Designing a minibinder against the PilT N-terminal domain

The binder covers a mostly helical surface on the N-terminal domain of a PilT protein from Hyphomicrobiales. Hydrophobic side chains lie there among charged ones, beside a loop carrying leucine, lysine and histidine. The binder has 64 residues in three helices.

Target: MTLYLLDENVLRELKHGGHKNVHQWIATVDDTDLRLSVATLFEKRRGAEALMKREPERAQRILDGIEMLEKSFSDRIIPIDGPVVAEWTRLLGSKNKDRWDVALAATARVHRLVVVTRNVSDFTGRGVRILNPFKSPPEVLDI

Starting binder: MSEEEKVKKEEEEFKEEFEEVKERFGEEEAEKLKEDLKEAEVYSKGLLRLYIAYSVISEEEEEE

Predicted structure:
């Protein structure tokens, strides 16, 4: 059984007119094998809150979408907890910059997930399996 | 089962999801979802809900 951690650039294609190869790939996957990072929800909530004063109706529709996601996937949204933080700091090494791709890699290592992303180069050399669903057939890389 | 019968069965199977989209996000969004499903194989209910959530989030984040 393979479990998949979806990067934001894959999730953004889940819309009308999104990338055809991404739609084809995700249709082959059981949704119970999908995982999301809580960091993705944080960024979406942050965007909606920043919009709330200027365009409250749009901001509320985004928050309603986030609520639907949380209800549907509550058991498949992976937190950034102590084990993930420890691995995240280890992978950062001597770099002084926080990066979401490093946090995703840490999550995938702790939970033994395949990272699903368009940006393969952000994850190579970090000890994770990678799948790029923008390719047909999907590109699968080990390491 | 004919292709027509398969499509009709899927629409009935996901009727609750379509009605939720219509109620929360409007009839236009529900019709977009129906069009997208015509081109895809059968989605699970969970995958459909992921799709709906992210479709709404992504569409509203774009500025016109």
């Amino acid at each position: 059984m393979t479990l998949y951690l979806l990067d934001e650039n894959v999730l953004r294609e889940l819309k009308h007119g999104g990338h055809k190869n991404v739609h084809q790939w995700i249709a082959t996957v059981d949704d119970t094998d999908l995982r999301l990072s809580v960091a993705t929800l944080f960024e979406k909530r942050r965007g909606a809150e920043a919009l709330m004063k200027r365009e409250p109706e749009r901001a509320q529709r985004i928050l309603d979408g986030i609520e639907m996601l949380e209800k549907s996937f509550s058991d498949r949204i992976i937190p950034i907890d102590g084990p993930v933080v420890a691995e995240w700091t280890r992978l950062l090494g001597s770099k002084n910059k926080d990066r979401w791709d490093v946090a995703l890699a840490a999550t995938a290592r702790v939970h033994r997930l395949v990272v699903v992303t368009r940006n393969v180069s952000d994850f190579t050399g970090r000890g994770v399996r990678i799948l790029n669903p923008f390719k047909s057939p999907p590109e699968v890389l080990d390491i | 089962m004919s292709e027509e019968e398969k499509v009709k069965k899927e629409e009935e199977e996901f009727k609750e999801e379509f009605e939720e989209v219509k109620e929360r996000f409007g009839e236009e969004e529900a019709e977009k979802l129906k069009e997208d499903l015509k081109e895809a194989e059968v989605y699970s209910k969970g995958l459909l809900r992921l799709y709906i959530a992210y479709s709404v989030i992504s569409e509203e984040e774009e500025e016109e």

Nothing here is measured: every structure and every effect on binding is a model's prediction. Each round makes changes to the best binder so far, called the baseline, and is judged against it.

1. Problem: Binder Leu47 rests on target Ile26, and Ser55 touches target Lys15 and shares a backbone hydrogen bond with Leu14. Binder Glu35 grazes target His16, while Ala30 has no steady partner. How would A30Y+E35K+L47A+S55G alter engagement with the target? Solution: Predicted engagement weakens, and no reliable pose emerges. Lost leucine packing or a helix loosened by glycine could be responsible, but the changes cannot be separated.

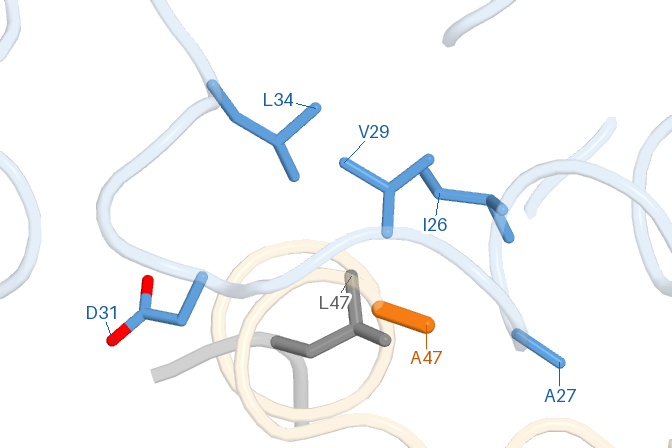
L47A near target Ile26 and Ala27, with the old side chain gray, the new one orange and target residues blue. These views use one predicted model apiece and draw its polar contacts as dashes; the discussion ignores those that don't recur across predictions.

2. Problem: Binder Val56, in helix 3, only brushes target Arg61, as Glu63 in the tail does target Arg58. Should V56I+E63K be considered a gain-of-binding variant? Solution: Yes, it gains predicted binding and becomes the baseline. Lys63 lies against target Arg58, while Ile56 stays marginal. Binder Glu29 gains a salt bridge to target Arg61, though bridges to Arg12 and Arg58 disappear. Better tail packing may contribute.

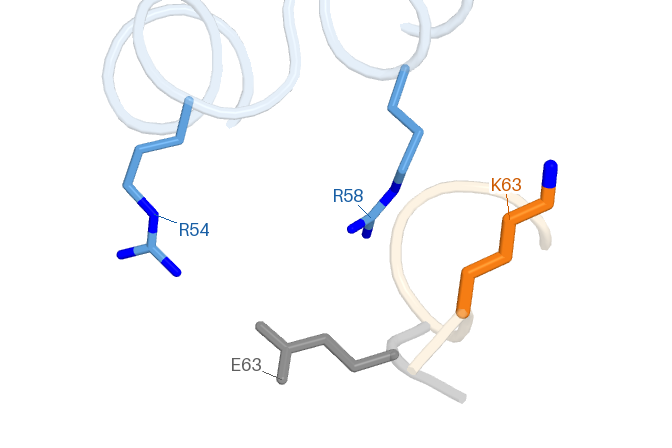
E63K beside target Arg54 and Arg58.

3. Problem: Binder Ala40, in helix 2, makes no lasting contact with the target. Any binding penalty from A40M? Solution: None; the model predicts a bonus, and the change is kept. Met40 reaches target His23, which binder Tyr51 releases while regaining a hydrogen bond to the target's His16 backbone. The long, flexible side chain probably covers surface that alanine cannot reach.

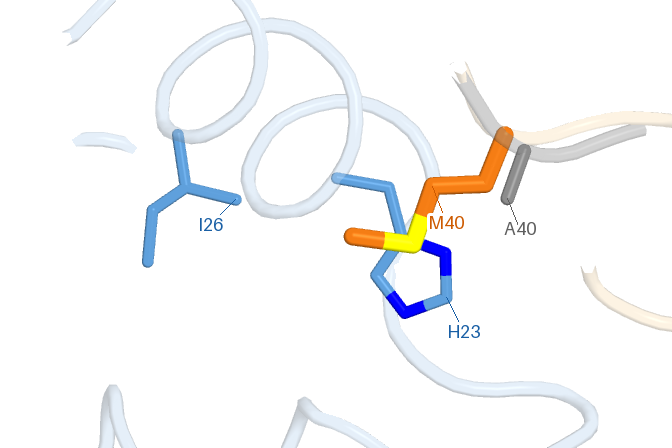
A40M beside target His23 and Ile26.

4. Problem: Binder Lys32, in helix 2, has no steady partner, and Ser55 bonds backbone to backbone with target Leu14. Should we expect K32R+S55A to leave binding intact, or change it? Solution: Expect a change for the worse. Ala55 keeps the backbone bond and Arg32 finds no partner, but binder Tyr51 loses its hydrogen bond to the target's Lys15 backbone. The cost may therefore be indirect.

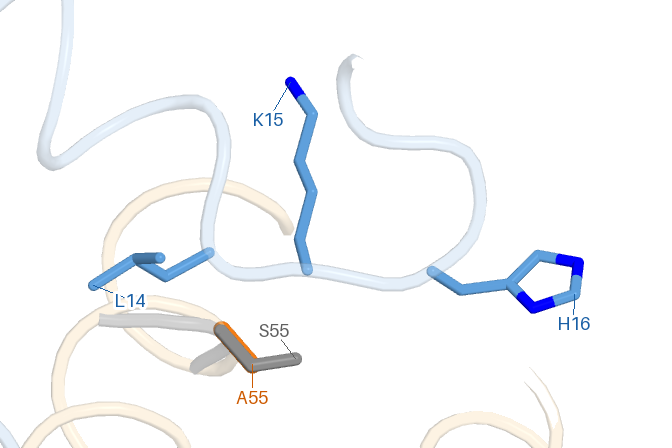
S55A beside target Leu14, Lys15 and His16.

5. Problem: Binder Glu62 forms a salt bridge with target Lys15, as Glu64 does with target Arg54 and Arg58. Binder Glu41 skims target Ala27, and Ser55 bonds to target Leu14. Briefly: E41D+S55A+E62K+E64F and binding? Solution: Greatly impaired, the model predicts. Phe64 leans on target Leu51 and Arg58, and Ala55 on target Lys15, but those salt bridges vanish. Lys62 now puts positive charge beside target Lys15, probably turning attraction into repulsion.

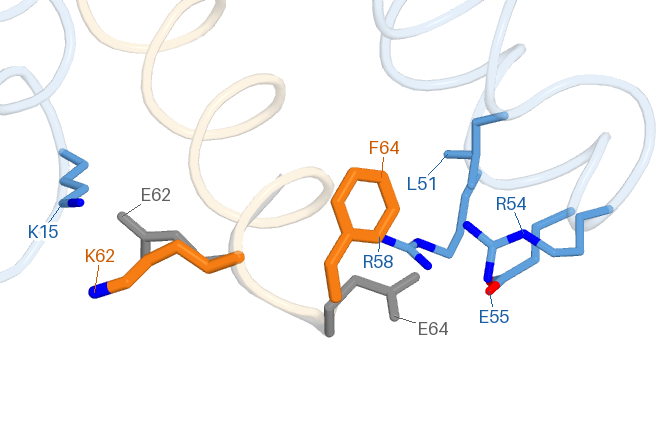
E62K+E64F among target Lys15, Leu51, Arg54 and Arg58.

6. Problem: Binder Tyr54, in helix 3, hydrogen-bonds to target Glu8 and lies against Leu11 and Leu69. Binder Glu23 has no regular contact. How would E23K+Y54M alter engagement? Solution: Predicted engagement is about the same, so the baseline stays. Met54 keeps only target Leu11, and hydrogen bonding to the target's His16 backbone passes from binder Tyr51 to Ser55. The hydroxyl of Tyr54 seems dispensable here.

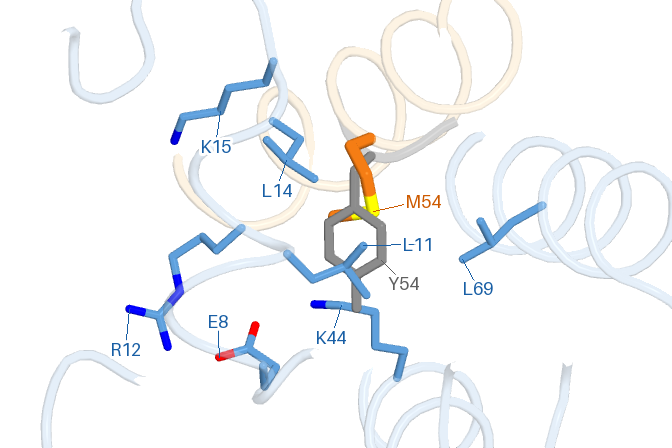
Y54M among target Glu8, Leu11 and Leu69.

7. Problem: Binder Leu33, in helix 2, has no steady contact with the target. Does L33I count as a gain-of-binding variant? Solution: No, it loses predicted binding. Ile33 also lacks a partner. Elsewhere, binder Glu20 leaves target Met68, while binder Lys32 and Tyr51 meet target His16 and His23, respectively. These shifts do not clearly explain the loss.

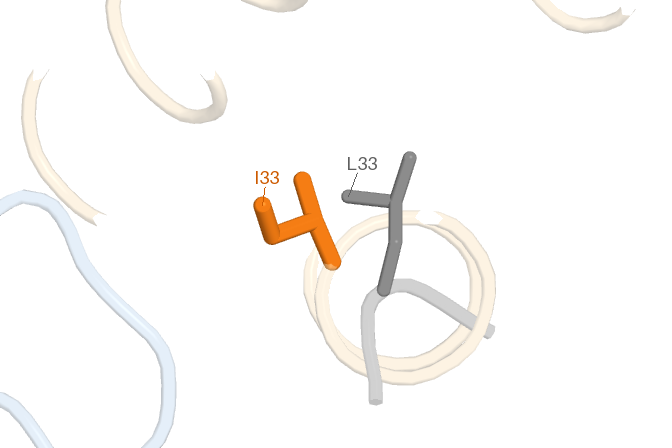
L33I, with no target residue near enough to draw.

8. Problem: Binder Ser58, in helix 3, just reaches target Arg12 and Lys15, and Tyr54 contacts target Glu8, Leu11 and Leu69. Binder Glu17 and Leu33 lack steady partners. Any binding penalty from E17I+L33I+Y54M+S58N? Solution: None; it is a predicted bonus, and all four changes enter the baseline. Asn58 hydrogen-bonds to the target backbone at Leu11, Arg12 and Leu14, and Met54 nestles against target Leu11 and Leu14. Neither isoleucine engages the target. Asparagine's amide, reaching farther than serine's hydroxyl, is a plausible source of the gain, though it is not tested alone.

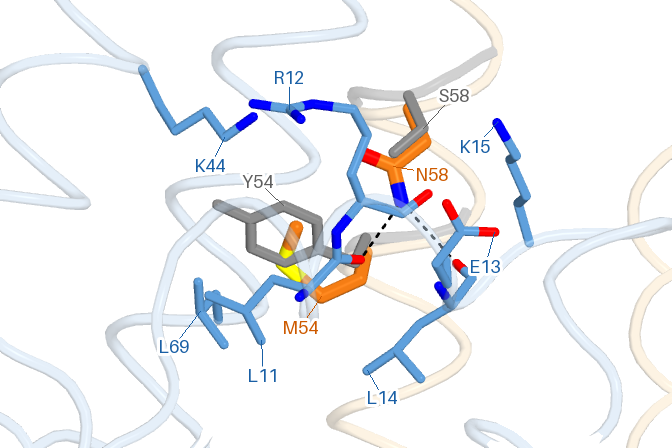
Y54M+S58N beside target Leu11, Arg12, Leu14 and Lys15.

9. Problem: Binder Ala53, in helix 3, sits against target Met68 and Leu69. Binder Lys63 lies on target Arg58 and bonds to it through its own backbone. Should A53I+K63D leave binding intact, or change it? Solution: Predicted binding changes for the worse. Ile53 adds no partners, Asp63 keeps the bond but loses the packing, and binder helix 1 sheds contacts with target Asp64, Glu67 and Met68. Crowding by isoleucine or a looser tail could be the cause.

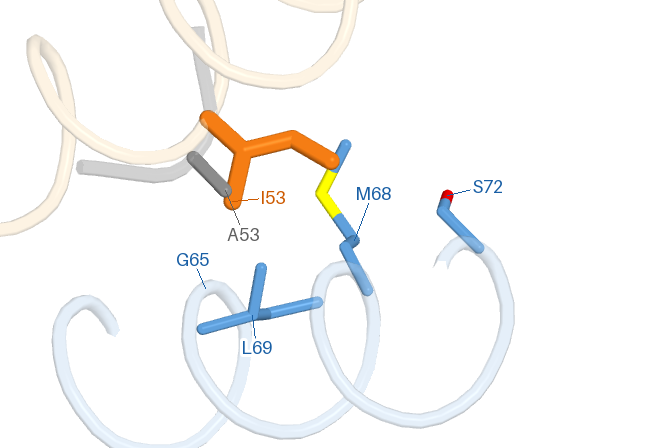
A53I among target Gly65, Met68, Leu69 and Ser72.

10. Problem: Binder Gly46, early in helix 3, lightly touches target Asp31 and Phe73. Briefly: G46R and binding? Solution: It sharply impairs predicted binding. Arg46 forms a salt bridge with target Asp75 but also presses on Asp31 and the positively charged Arg76. Bulk and repulsion probably outweigh the new bridge.

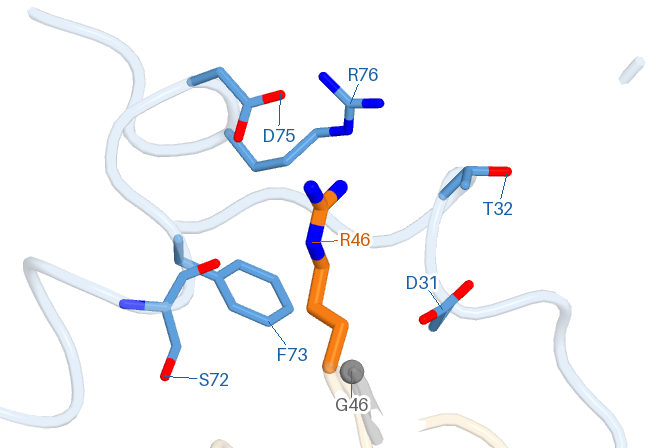
G46R among target Asp31, Phe73, Asp75 and Arg76.

11. Problem: The binder's own Lys15, in helix 1, makes no stable contact, while Ser55 holds its backbone bond to target Leu14. How would K15E+S55A alter engagement? Solution: Modelled engagement is essentially unchanged, and the baseline stands. Glu15 finds no partner and Ala55 preserves the bond, which needs no serine hydroxyl. This casts suspicion on K32R in round 4, although the baseline there is different.

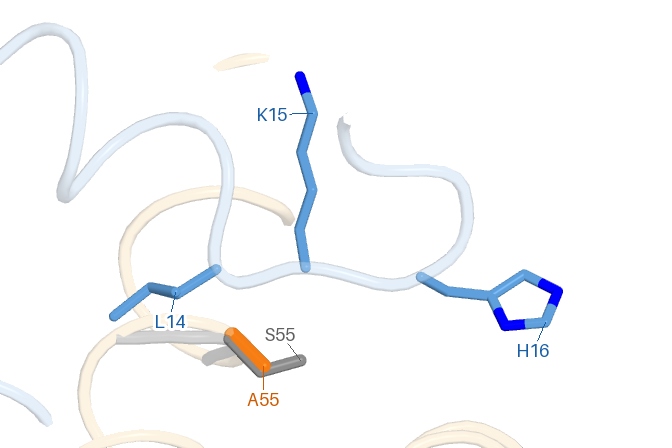
S55A next to target Leu14, Lys15 and His16.

12. Problem: Binder Asp36, in helix 2, hydrogen-bonds to both the side chain and backbone of target His16. Binder Ile52 grazes target Met68. Is D36E+I52M a gain-of-binding variant? Solution: No, the predicted loss is large. Glu36 keeps the side-chain bond but not the backbone one, Met52 remains peripheral, and binder Val42 and Leu47 leave target Ala27. Glutamate's extra carbon may spoil a close fit, though methionine could share the blame.

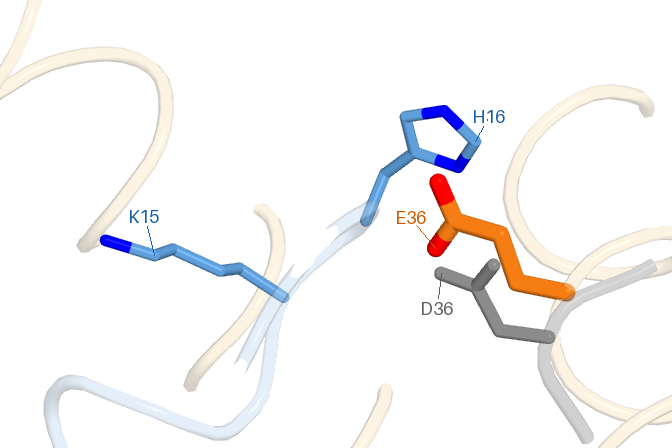
D36E beside target Lys15 and His16.

13. Problem: Binder Phe25, in helix 1, rests on target Asp64 and Met68, and Ile56 skims target Arg61, Gly65 and Met68. Any binding penalty from F25I+I56E? Solution: None; the computed effect is a bonus, and this becomes the baseline. Ile25 has no steady contact and Glu56 only brushes target Met68. Binder Arg24, Met40 and Glu61 gain packing against target Met68, Ala27 and Ile62, respectively. The binder may settle better overall, but the changed residues' own contacts do not explain the gain.

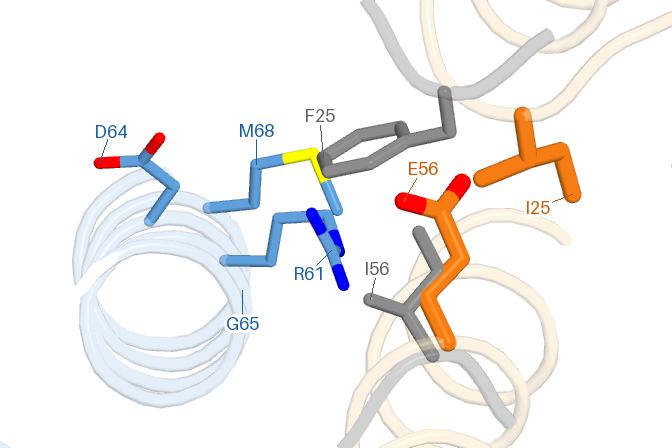
F25I+I56E near target Arg61, Asp64, Gly65 and Met68.

14. Problem: Binder Glu60 and Glu61, late in helix 3, form salt bridges with target Arg61 and Lys44, respectively. Binder Asp36 holds target His16, and Gly46 grazes target Asp31 and Phe73. Should we expect D36S+G46V+E60Y+E61I to leave binding intact, or change it? Solution: Expect it to become far worse. The model cannot place the binder reliably, so the new contacts are unknown. Removing acids that pair with the target is one plausible cause.

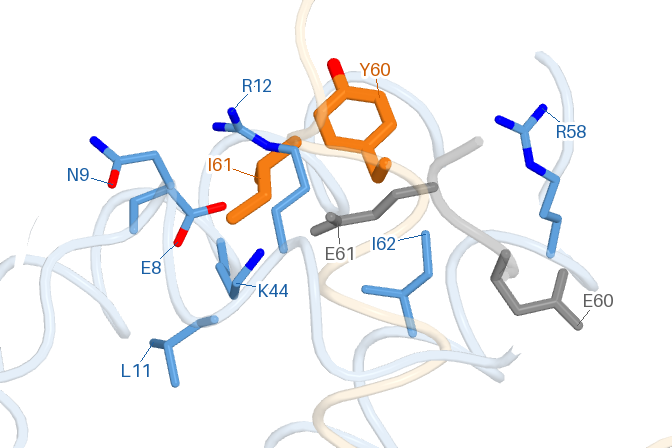
E60Y+E61I, laid onto the earlier design's pose, near target Lys44, Arg58 and Ile62.

15. Problem: Binder Tyr51 lies against target Leu14, Lys15 and His23 and bonds to the backbone of Lys15 and His16, which binder Glu59 merely skims. Binder Glu61 pairs with target Lys44, and Lys63 touches target Arg58. Briefly: Y51S+E59L+E61W+K63W and binding? Solution: Predicted binding is severely impaired, with no dependable pose. Losing the tyrosine ring and a salt bridge may both matter, as may the bulky tryptophans.

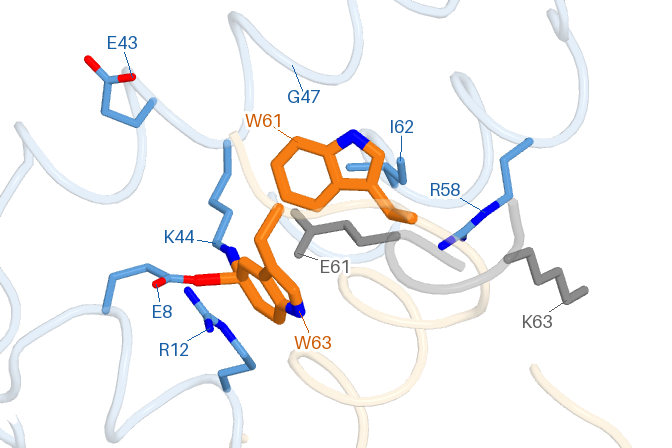
E61W+K63W near target Glu8, Lys44, Arg58 and Ile62.

16. Problem: Binder Leu50, in helix 3, fits against target Leu14 and Phe73. How would L50Y alter engagement? Solution: It greatly weakens predicted engagement. Tyr50 leaves target Leu14, reaches Leu34 and Ser72, and hydrogen-bonds to Arg76 and the Asp31 backbone. Neighboring binder residues Leu47 and Tyr51 lose contacts. The ring is probably too large for this hydrophobic spot, despite its new bonds.

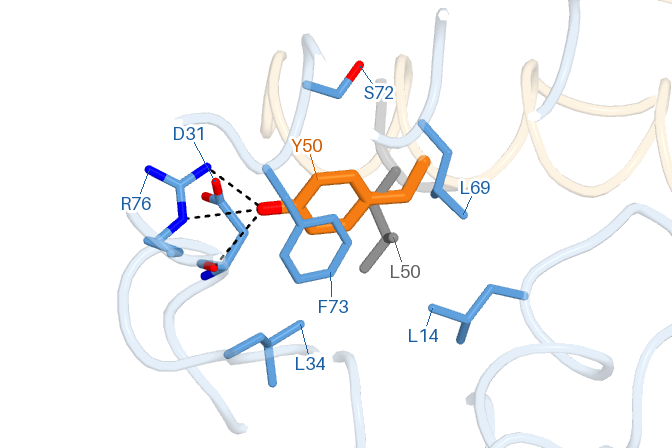
L50Y among target Leu14, Asp31, Leu34, Phe73 and Arg76.

17. Problem: Binder Lys32 now leans on target His16, while Ile52 has no steady target partner. Should K32R+I52S be considered a gain-of-binding variant? Solution: No, it loses heavily in predicted binding. Arg32 stays on target His16 and Ser52 meets target Met68, but binder Asp36 and Tyr51 lose bonds to the target loop's backbone. Ile52 may support the binder's own fold in a way that small, polar serine cannot, though neither change is isolated.

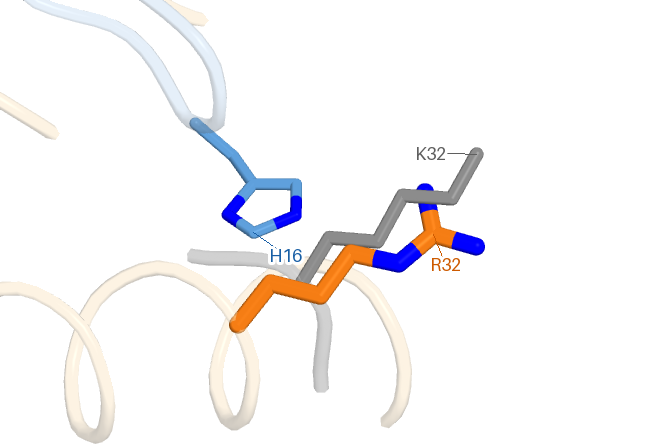
K32R beside target His16.

18. Problem: Binder Val42, in a loop, scarcely reaches target Ala27, and Lys32 rests on target His16. Any binding penalty from K32R+V42I? Solution: Yes, a predicted penalty. Ile42 settles on target Ala27 and Arg32 retains target His16. However, binder Met40 loses target Ala27, Ser44 its bond to target Asp31, and Asp36 its bond to the target's His16 backbone. Those losses probably outweigh the added packing.

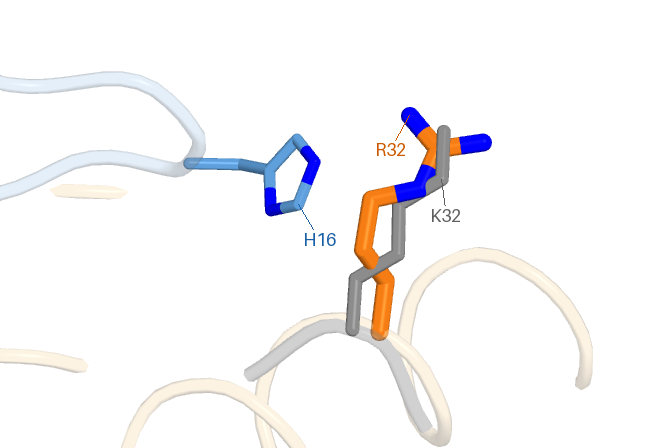
K32R next to target His16.

The best design overall comes from round 13. It differs from the start by E17I+F25I+L33I+A40M+Y54M+V56E+S58N+E63K and is predicted to bind far better, with a confidently modelled interface.

Final binder: MSEEEKVKKEEEEFKEIFEEVKERIGEEEAEKIKEDLKEMEVYSKGLLRLYIAMSEINEEEEKE

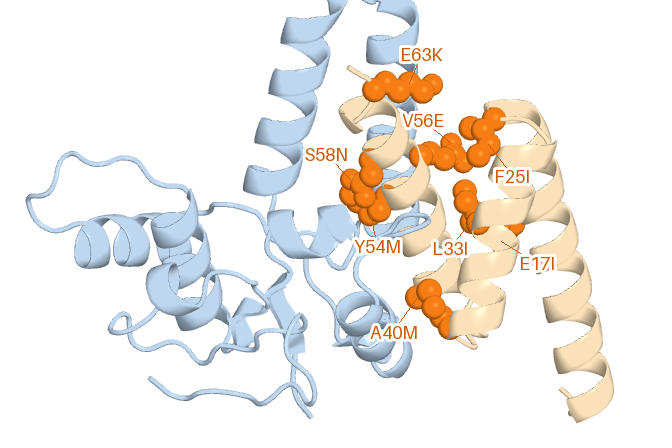
The final complex, with the target pale blue, the binder pale orange and side chains that differ from the start as orange spheres.

The predictions favor a binder whose third helix carries the interface with a closely fitted hydrophobic face. Leu47 covers target Ile26 and Ala27, Leu50 meets target Leu14 and Phe73, and small Ala53 faces target Met68 and Leu69. Methionine or tyrosine at position 54 covers target Leu11, and Ile57 lies on target Gly65 and Ile66. From helix 2, a long Met40 extends the packing to target His23, the only gain traced to a single change.

Around that face, the favored designs offer hydrogen bonds to the target backbone between Leu11 and His16, through binder Asp36, Tyr51, Asn58 and the main chain at position 55. They also keep binder Glu60, Glu61 and Glu62 opposite target Arg61, Lys44 and Lys15, respectively.

The predictions argue most directly against arginine at binder position 46 and tyrosine at 50, where new polar contacts accompany large losses. With less certainty, because the changes come in groups, they disfavor replacing the binder's paired acids or Asp36, shrinking Leu47 or Tyr51, enlarging Ala53, putting serine or methionine at 52, or putting arginine at 32.